The target was an acyl-CoA protein, or possibly one domain of it, from an unclassified Bacteroidota: MLNDRQILFGGNILKWMDEVAYITATRLLKQGVVTISVGNINFIKPFGLGDIIELIGNVTKIGSVKVEVSVMAYRESTETGLKEKAACAKFCFAAVDELNVPKRIDMNKIESQ

The starting binder was an antibody Fv: VH: EVQLVESGGGLVQPGGSLRLSCAASGFTFRNDAMHWVRQAPGKGLEWVASIFPRFGKTSYADSVKGRFTISADTSKNTAYLQMNSLRAEDTAVYYCAREDFYGFSYWGQGTLVTVSS VL: DIQMTQSPSSLSASVGDRVTITCRASQSIGNELAWYQQKPGKAPKLLIYSASSLYSGVPSRFSGSRSGTDFTLTISSLQPEDFATYYCQQDYGNPLTFGQGTKVEIK

Predicted complex (target, then binder):
Amino acid sequence: MLNDRQILFGGNILKWMDEVAYITATRLLKQGVVTISVGNINFIKPFGLGDIIELIGNVTKIGSVKVEVSVMAYRESTETGLKEKAACAKFCFAAVDELNVPKRIDMNKIESQ
Amino acid sequence: EVQLVESGGGLVQPGGSLRLSCAASGFTFRNDAMHWVRQAPGKGLEWVASIFPRFGKTSYADSVKGRFTISADTSKNTAYLQMNSLRAEDTAVYYCAREDFYGFSYWGQGTLVTVSS
Amino acid sequence: DIQMTQSPSSLSASVGDRVTITCRASQSIGNELAWYQQKPGKAPKLLIYSASSLYSGVPSRFSGSRSGTDFTLTISSLQPEDFATYYCQQDYGNPLTFGQGTKVEIK
């Protein structure tokens, strides 16, 4: 997970951010999604050994066939307790059924919540 | 800049065939649903078919099922509408449209198909 | 199939008028409704998505609302460039369907 300088590889952070984005989208939509693109990737600060990583996903766009989730990654130093933005990305998903075939989002499911 | 350019329209006899093309640029073609929408002269808009190129998922209006086939070539960023067994009521301007998060946000200029003896 | 019934089919109005166009869905579609503007010889242009959300670049005099299965497009103060035909469209499910259109003409 860490490179030669004990810094977490950016690809590993993106994998976790994608998982948070997936959970965020699935909880809102009550249906499956498949990642189709990732954009606006910004690695602001490195993550080091012993840092606490917090990942927060928010749905930023919702359409009939696609949803976008913004994920913010924060690092918290165990030495100082300082928590600061360290990475962000936007994850785009296609809405799918149980067989991973594209299916339009049923807004009635969302509104009933 | 997003652009959609239709081509392949023309005059054809009933029972004939045409293939329409929609050349796309300025976006990641395979990640958006693409649609054909037609408008008969002096009439309203009618959805015809759609494809989600990444998945190959297609859908058709009942009026064209079994006669029209939508397809996509992601290497060429182009959607196609193969129209077979054409009828006079298929006469229309055919638009291609890109569906994003909002709706049919981008449309081509349209290509006229005339089915007449 | 989901039928979209649009009214009126045409109307005449003057610059500055408040214009209201309605669209009724044959079943519940939530907020899955869009409004399009079309001028003669041109492709349609998206105005409103998700029943009430204004698309980027669309003037704020346009608004949309929903009450159950009834949807309304309002132009608060009609401008010369707003004389066009307007269509509602449900994007809830296939087949996707449009209303028959409302032509807004200059009085």

The site took in a strand bearing Ile36, a hairpin from Lys61 to Glu68, strand residues Cys92 and Ala94, and a loop and short helix from Asn100 to Glu111. Binder residues carry H: or L: for the heavy or light chain, target residues have no prefix, and numbering is sequential along each chain. All structures and binding outcomes here were computed, not measured.

## Mutant 1: H:Arg54Tyr and H:Tyr102Pro

The H:Arg54Tyr and H:Tyr102Pro pair seemed to hurt predicted binding badly. In CDR-H2, the arginine had lain against Ile36 and hydrogen-bonded to its backbone, while the CDR-H3 tyrosine had only grazed Lys61. No reliable pose emerged. Losing the backbone bond or distorting the loop with proline could each have been responsible.

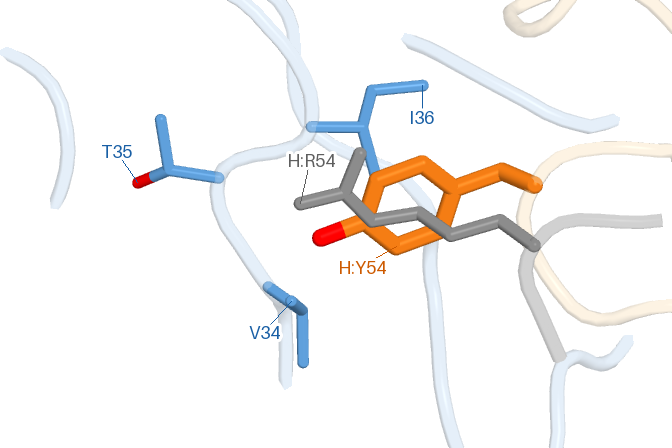
H:Arg54Tyr near Val34, Thr35 and Ile36, with the old side chain gray, the new one orange and target residues blue. Each close-up shows one of several predicted models, with close polar atoms joined by dashes; only those that persist from model to model count as bonds in the text.

## Mutant 2: H:Phe52Ser

The H:Phe52Ser variant was predicted to bind far less tightly than the parent sequence. The CDR-H2 ring had rested on Ala94 and Pro102. The mutant could not be placed with confidence, probably because a small, polar serine cannot cover that nonpolar patch.

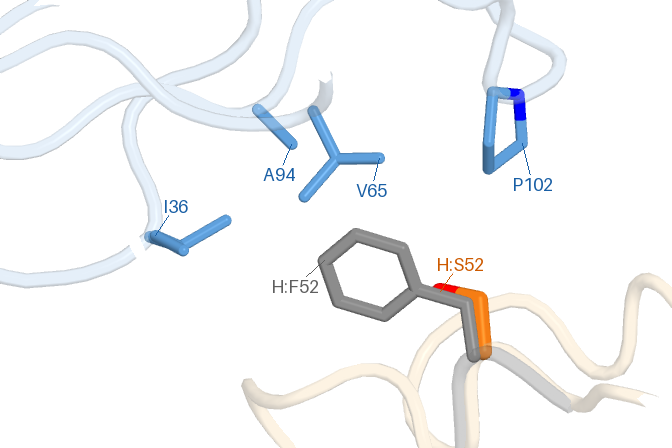
H:Phe52Ser, overlaid on the parent pose, with Ile36, Val65, Ala94 and Pro102.

## Mutant 3: H:Tyr102Asn and L:Asn94Asp

In the model, H:Tyr102Asn with L:Asn94Asp appeared to compromise binding severely. The original residues had merely brushed Lys61 and Arg104, respectively, so lost contacts hardly explained why the pose became uncertain. Both failed mutants lacking H:Tyr102 also carried another replacement, leaving its role unresolved.

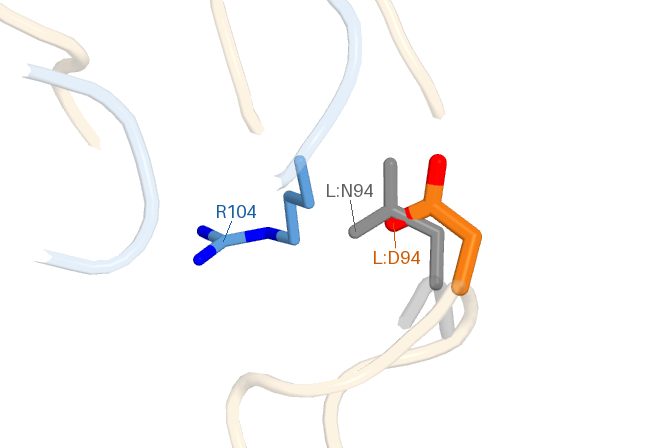
L:Asn94Asp, overlaid on the parent pose, beside Arg104.

## Mutant 4: L:Tyr92Trp and L:Asn94Arg

Adding L:Tyr92Trp and L:Asn94Arg made predicted binding much weaker. In CDR-L3, the tyrosine had leaned on Asp106 and the asparagine had sat at the edge of Arg104. No dependable pose remained. The larger indole may have fitted poorly, or the new arginine may have repelled Arg104.

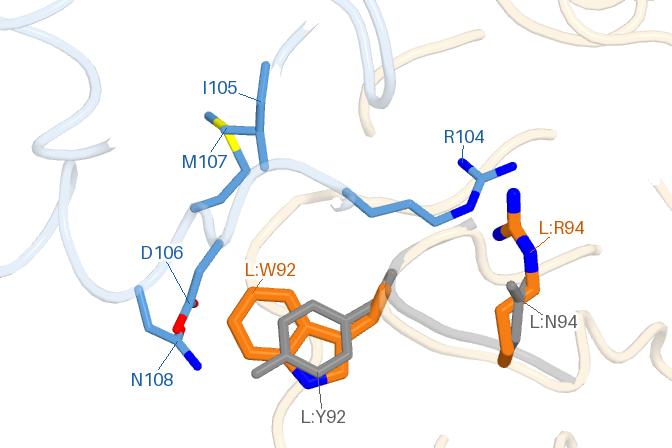
L:Tyr92Trp and L:Asn94Arg, overlaid on the parent pose, along the stretch from Arg104 to Asn108.

## Mutant 5: H:Asn31Leu

H:Asn31Leu, placed in the parent sequence, shifted predicted binding sharply for the worse. This CDR-H1 asparagine had both touched Ile36 and hydrogen-bonded to its backbone. Leucine is similar in size but cannot make that bond, which plausibly explained the lack of a settled pose.

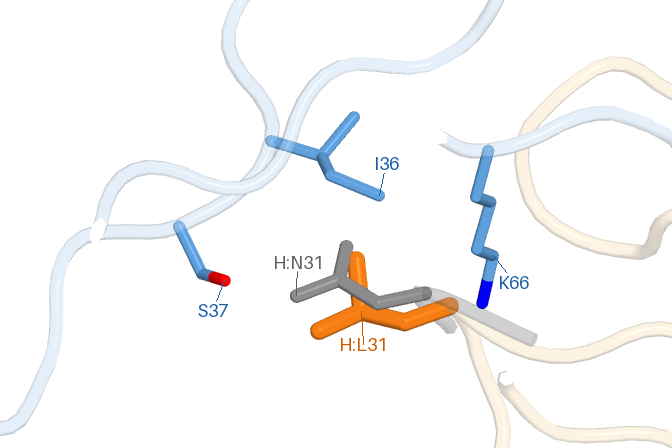
H:Asn31Leu with Ile36, Ser37 and Lys66.

## Mutant 6: H:Phe55Met

The H:Phe55Met replacement seemed to hurt predicted binding. The CDR-H2 phenylalanine had spanned Ile36, Ala94 and Pro102, and with methionine the pose was uncertain. Since both are hydrophobic, the patch may prefer a broad, rigid ring to a flexible chain.

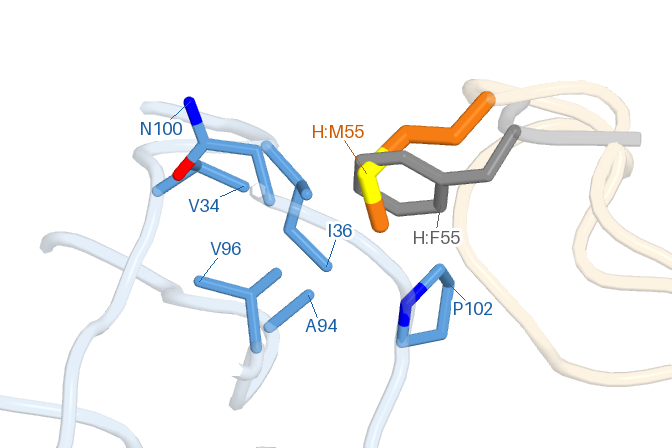
H:Phe55Met with Ile36, Ala94, Val96 and Pro102.

## Mutant 7: L:Asn94Tyr

The L:Asn94Tyr variant was expected to bind more tightly than the parent sequence. Where asparagine had scarcely reached Arg104, tyrosine lay against it and formed a hydrogen bond. A phenol suits an arginine, though the gain could also have come from removing asparagine. This became the parent sequence.

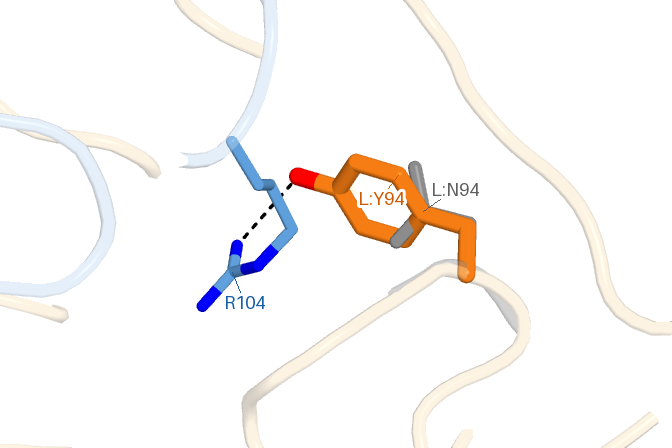
L:Asn94Tyr beside Arg104.

## Mutant 8: L:Asp91Leu

In the calculations, L:Asp91Leu appeared to boost binding. The CDR-L3 residue kept its backbone hydrogen bonds to Ser64 and Arg104 but gave up its side-chain bond to Ser64. The contacts did not explain the gain; perhaps burying a carboxylate had cost more than that bond repaid. The leucine was carried forward.

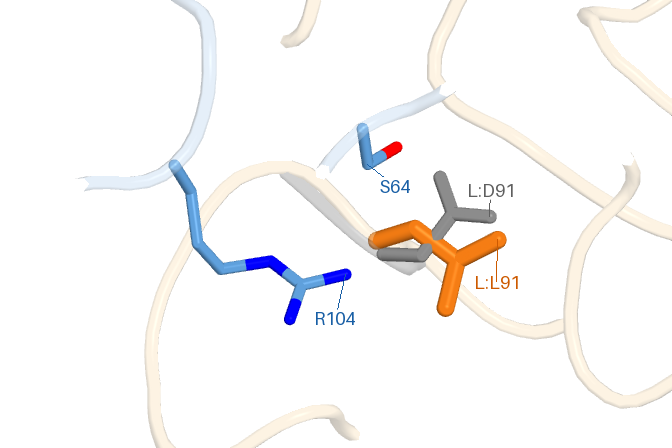
L:Asp91Leu with Ser64 and Arg104.

## Mutant 9: H:Ala33Glu and L:Gly93Ser

Adding H:Ala33Glu and L:Gly93Ser made predicted binding tighter. The CDR-H1 alanine had made no lasting contact, whereas glutamate formed a salt bridge with Arg104. The serine, like the glycine, only skimmed that arginine. Elsewhere, L:Tyr92 settled against Asn108, while H:Phe55 left Val96, H:Glu99 left Val65 and L:Leu91 lost its backbone bond to Ser64. The salt bridge was an attractive explanation, but neither replacement was tested alone. Both entered the parent sequence.

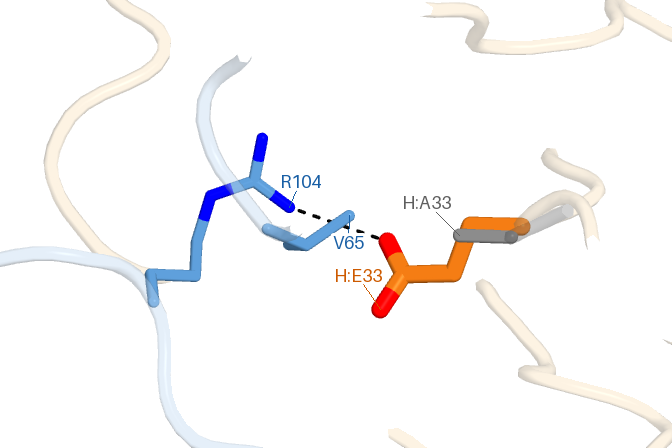
H:Ala33Glu with Val65 and Arg104.

## Mutant 10: H:Met34Ile

H:Met34Ile left predicted binding about where it was. Neither side chain at this CDR-H1 position engaged the target consistently, so the conservative exchange probably mattered little. The parent sequence kept methionine.

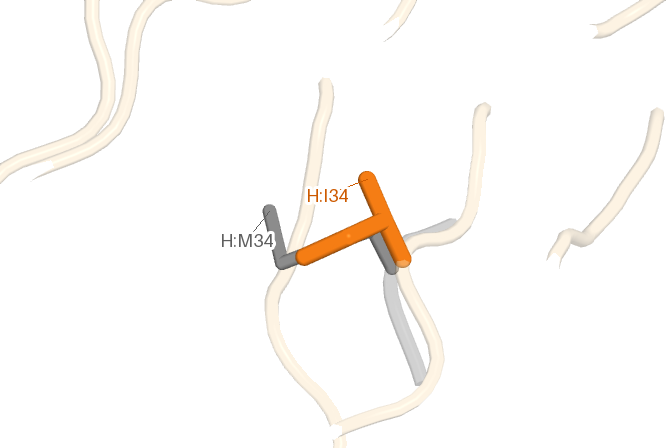
H:Met34Ile, with no target residue close enough to draw.

## Mutant 11: H:Phe101Asp and L:Leu96Phe

The H:Phe101Asp and L:Leu96Phe pair seemed to damage predicted binding greatly. The CDR-H3 ring had nestled among Lys61, Lys66, Val67, Glu68 and Cys92. Aspartate held only Lys61, through a salt bridge, and came close to the like charge of Glu68. L:Phe96 lay on Arg104 as leucine had. Nearby, H:Phe52 traded Ala94 for Val65, and Ser64 bonded to H:Glu99 instead of L:Glu32. Losing the ring's broad packing was the likeliest cause, though it was not isolated.

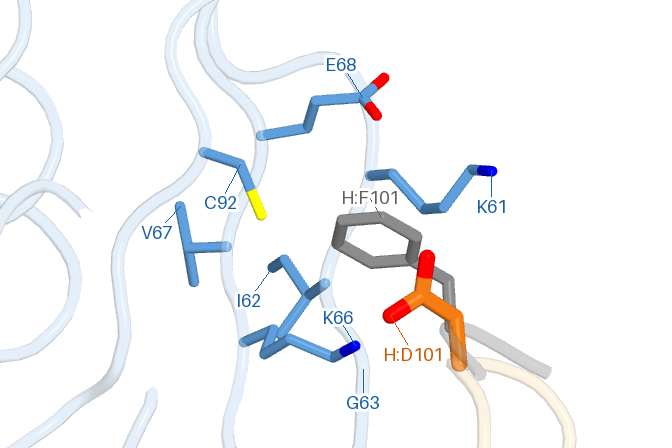
H:Phe101Asp among Lys61, Lys66, Val67, Glu68 and Cys92.

## Mutant 12: H:Thr28Asp

The H:Thr28Asp variant was predicted to bind about as well as the parent sequence. This CDR-H1 position stayed clear of the target, so the new charge had no partner there. It was not kept.

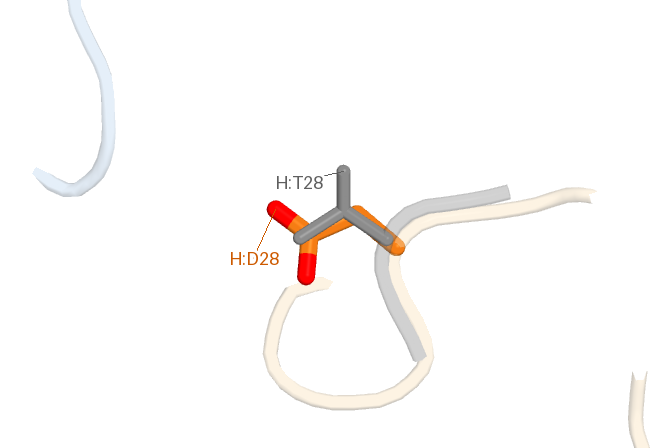
H:Thr28Asp, with no target residue within drawing range.

## Mutant 13: H:Asp32Leu and L:Tyr92Phe

In the model, H:Asp32Leu with L:Tyr92Phe appeared to weaken binding. In CDR-H1, a salt bridge to Lys66 became simple packing. L:Tyr92 had touched and hydrogen-bonded to both Asp106 and Asn108, but phenylalanine, lacking the hydroxyl, only rested on Asp106. L:Glu32 gained a bond to the Met107 backbone and lost its packing against Ser64. Either replacement's lost polar contacts could have explained the decline.

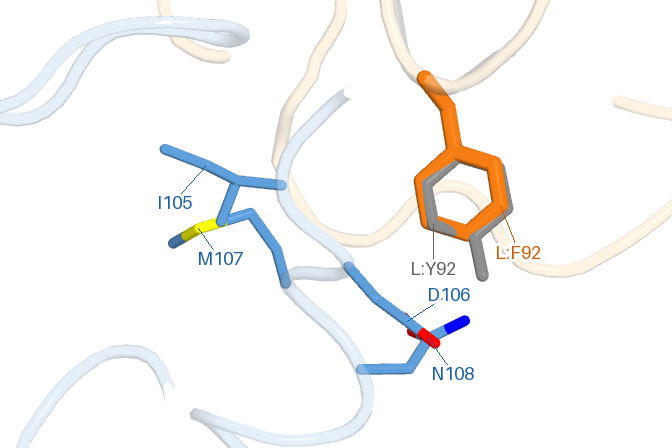
L:Tyr92Phe with Asp106, Met107 and Asn108.

## Mutant 14: H:Phe52Leu and H:Glu99Phe

Adding H:Phe52Leu and H:Glu99Phe made predicted binding far weaker, with no trustworthy pose. The first removed the ring from Ala94 and Pro102, and the second removed a CDR-H3 salt bridge to Arg104. The result agreed with H:Phe52Ser, but the lost charge might have sufficed.

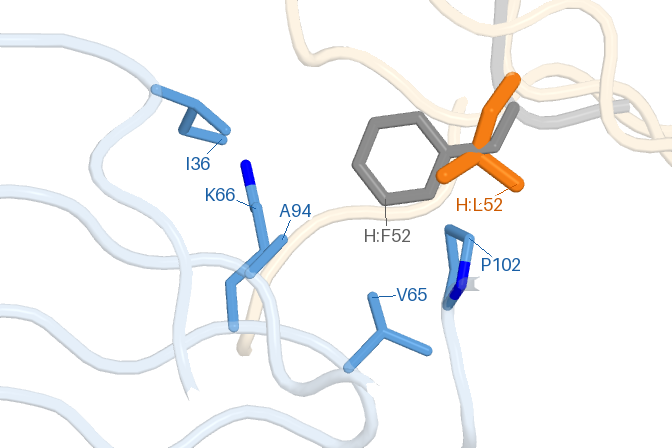
H:Phe52Leu, overlaid on the parent pose, with Val65, Ala94 and Pro102.

## Mutant 15: L:Tyr94Glu

L:Tyr94Glu left computed binding essentially unchanged. A salt bridge to Arg104 took the place of the tyrosine's packing and hydrogen bond, and L:Glu32 no longer pressed against Ser64. The ring was evidently dispensable, and another acid near Arg104 brought no net gain. Tyrosine stayed in the parent sequence.

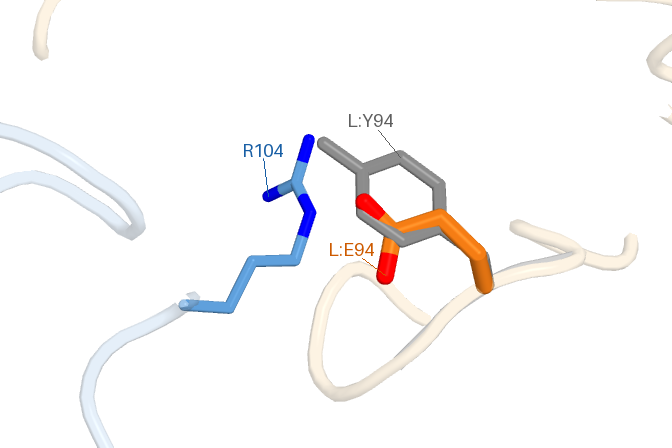
L:Tyr94Glu beside Arg104.

## Mutant 16: H:Glu33Thr and L:Glu32Leu

The H:Glu33Thr and L:Glu32Leu pair seemed to hurt predicted binding severely. H:Glu33 had paired with Arg104, while L:Glu32, in CDR-L1, had hydrogen-bonded to Ser64 and lain against it and Met107. No convincing pose survived. Earlier parents had docked with alanine at H:33, which cast suspicion on the light-chain replacement without proving the case.

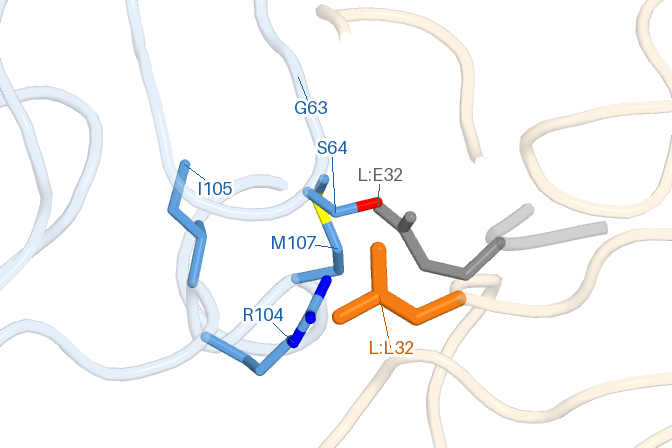
L:Glu32Leu with Ser64, Arg104 and Met107.

## Mutant 17: H:Arg30Asp and L:Tyr94Gly

The variant carrying H:Arg30Asp and L:Tyr94Gly was expected to bind about as well as the parent sequence. Neither residue at H:30, in CDR-H1, held the target. Glycine gave up the tyrosine's contacts with Arg104, while H:Lys57 gained a hydrogen bond to the Pro102 backbone. Unless something compensated, those tyrosine contacts counted for little in this background. Neither replacement was kept.

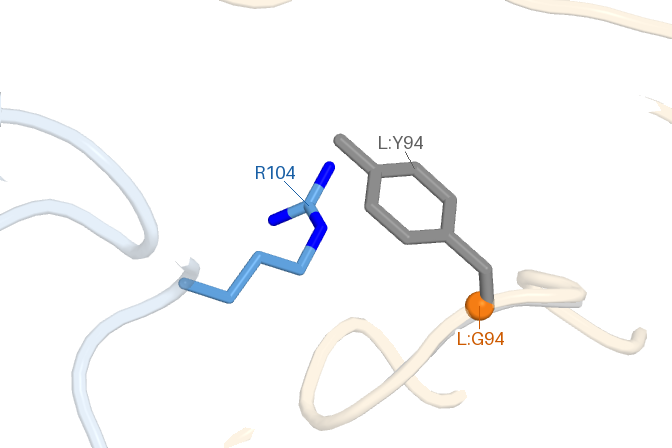
L:Tyr94Gly beside Arg104.

## Mutant 18: H:His35Phe

In the calculations, H:His35Phe appeared to compromise binding. Both rings at this CDR-H1 position only grazed Arg104, and H:Phe52 gained a contact with Val65, so the contacts did not account for the loss. Histidine may have helped support the neighbouring loops.

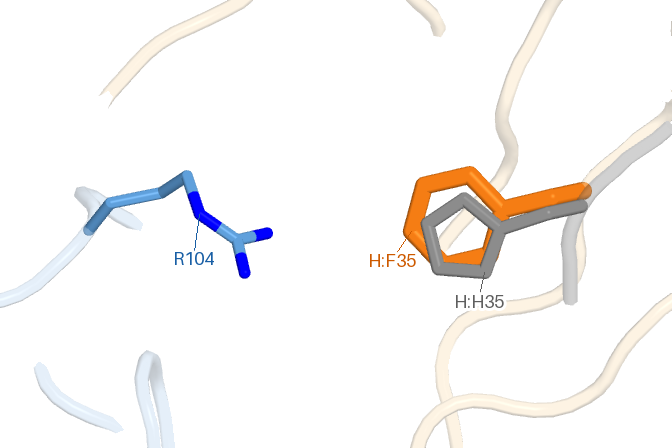
H:His35Phe near Arg104.

## What the target wanted

The best design was mutant 9, which combined H:Ala33Glu, L:Asp91Leu, L:Gly93Ser and L:Asn94Tyr. It had a confidently modelled interface and was predicted to bind far better than the start.

Its sequence was: VH: EVQLVESGGGLVQPGGSLRLSCAASGFTFRNDEMHWVRQAPGKGLEWVASIFPRFGKTSYADSVKGRFTISADTSKNTAYLQMNSLRAEDTAVYYCAREDFYGFSYWGQGTLVTVSS VL: DIQMTQSPSSLSASVGDRVTITCRASQSIGNELAWYQQKPGKAPKLLIYSASSLYSGVPSRFSGSRSGTDFTLTISSLQPEDFATYYCQQLYSYPLTFGQGTKVEIK

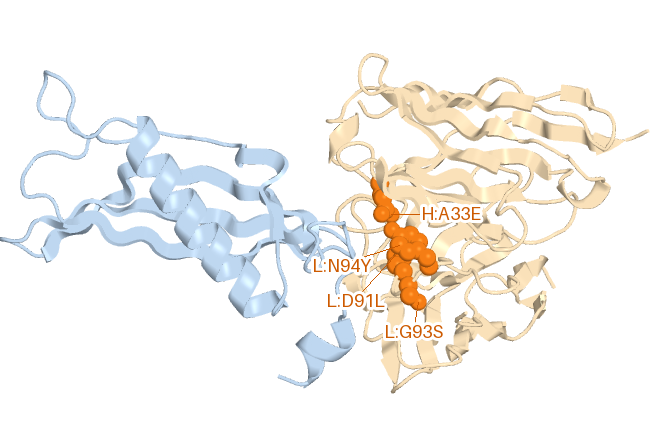
The final complex, with the target pale blue, the binder pale orange and side chains that differ from the start as orange spheres.

The predictions favored aromatic rings at H:52 and H:55 over the Ala94 and Pro102 patch, and a hydrogen-bonding side chain at H:31 for the Ile36 backbone, which H:Arg54 also engaged. Around Arg104, they favored acids at H:33 and H:99, with leucine rather than aspartate at L:91. Position L:94 was tolerant: tyrosine improved on asparagine, but glutamate and apparently glycine later served about as well.

On evidence from paired replacements only, the predictions also favored keeping H:Phe101 against the hairpin, H:Asp32 on Lys66, L:Glu32 on Ser64, and the L:Tyr92 hydroxyl between Asp106 and Asn108. They argued against stripping rings from the packing sites, exchanging polar partners for hydrophobic residues at H:31, H:32 and L:32, and putting phenylalanine at H:35. The replacements at H:28, H:30 and H:34, away from the target, offered no evident gain.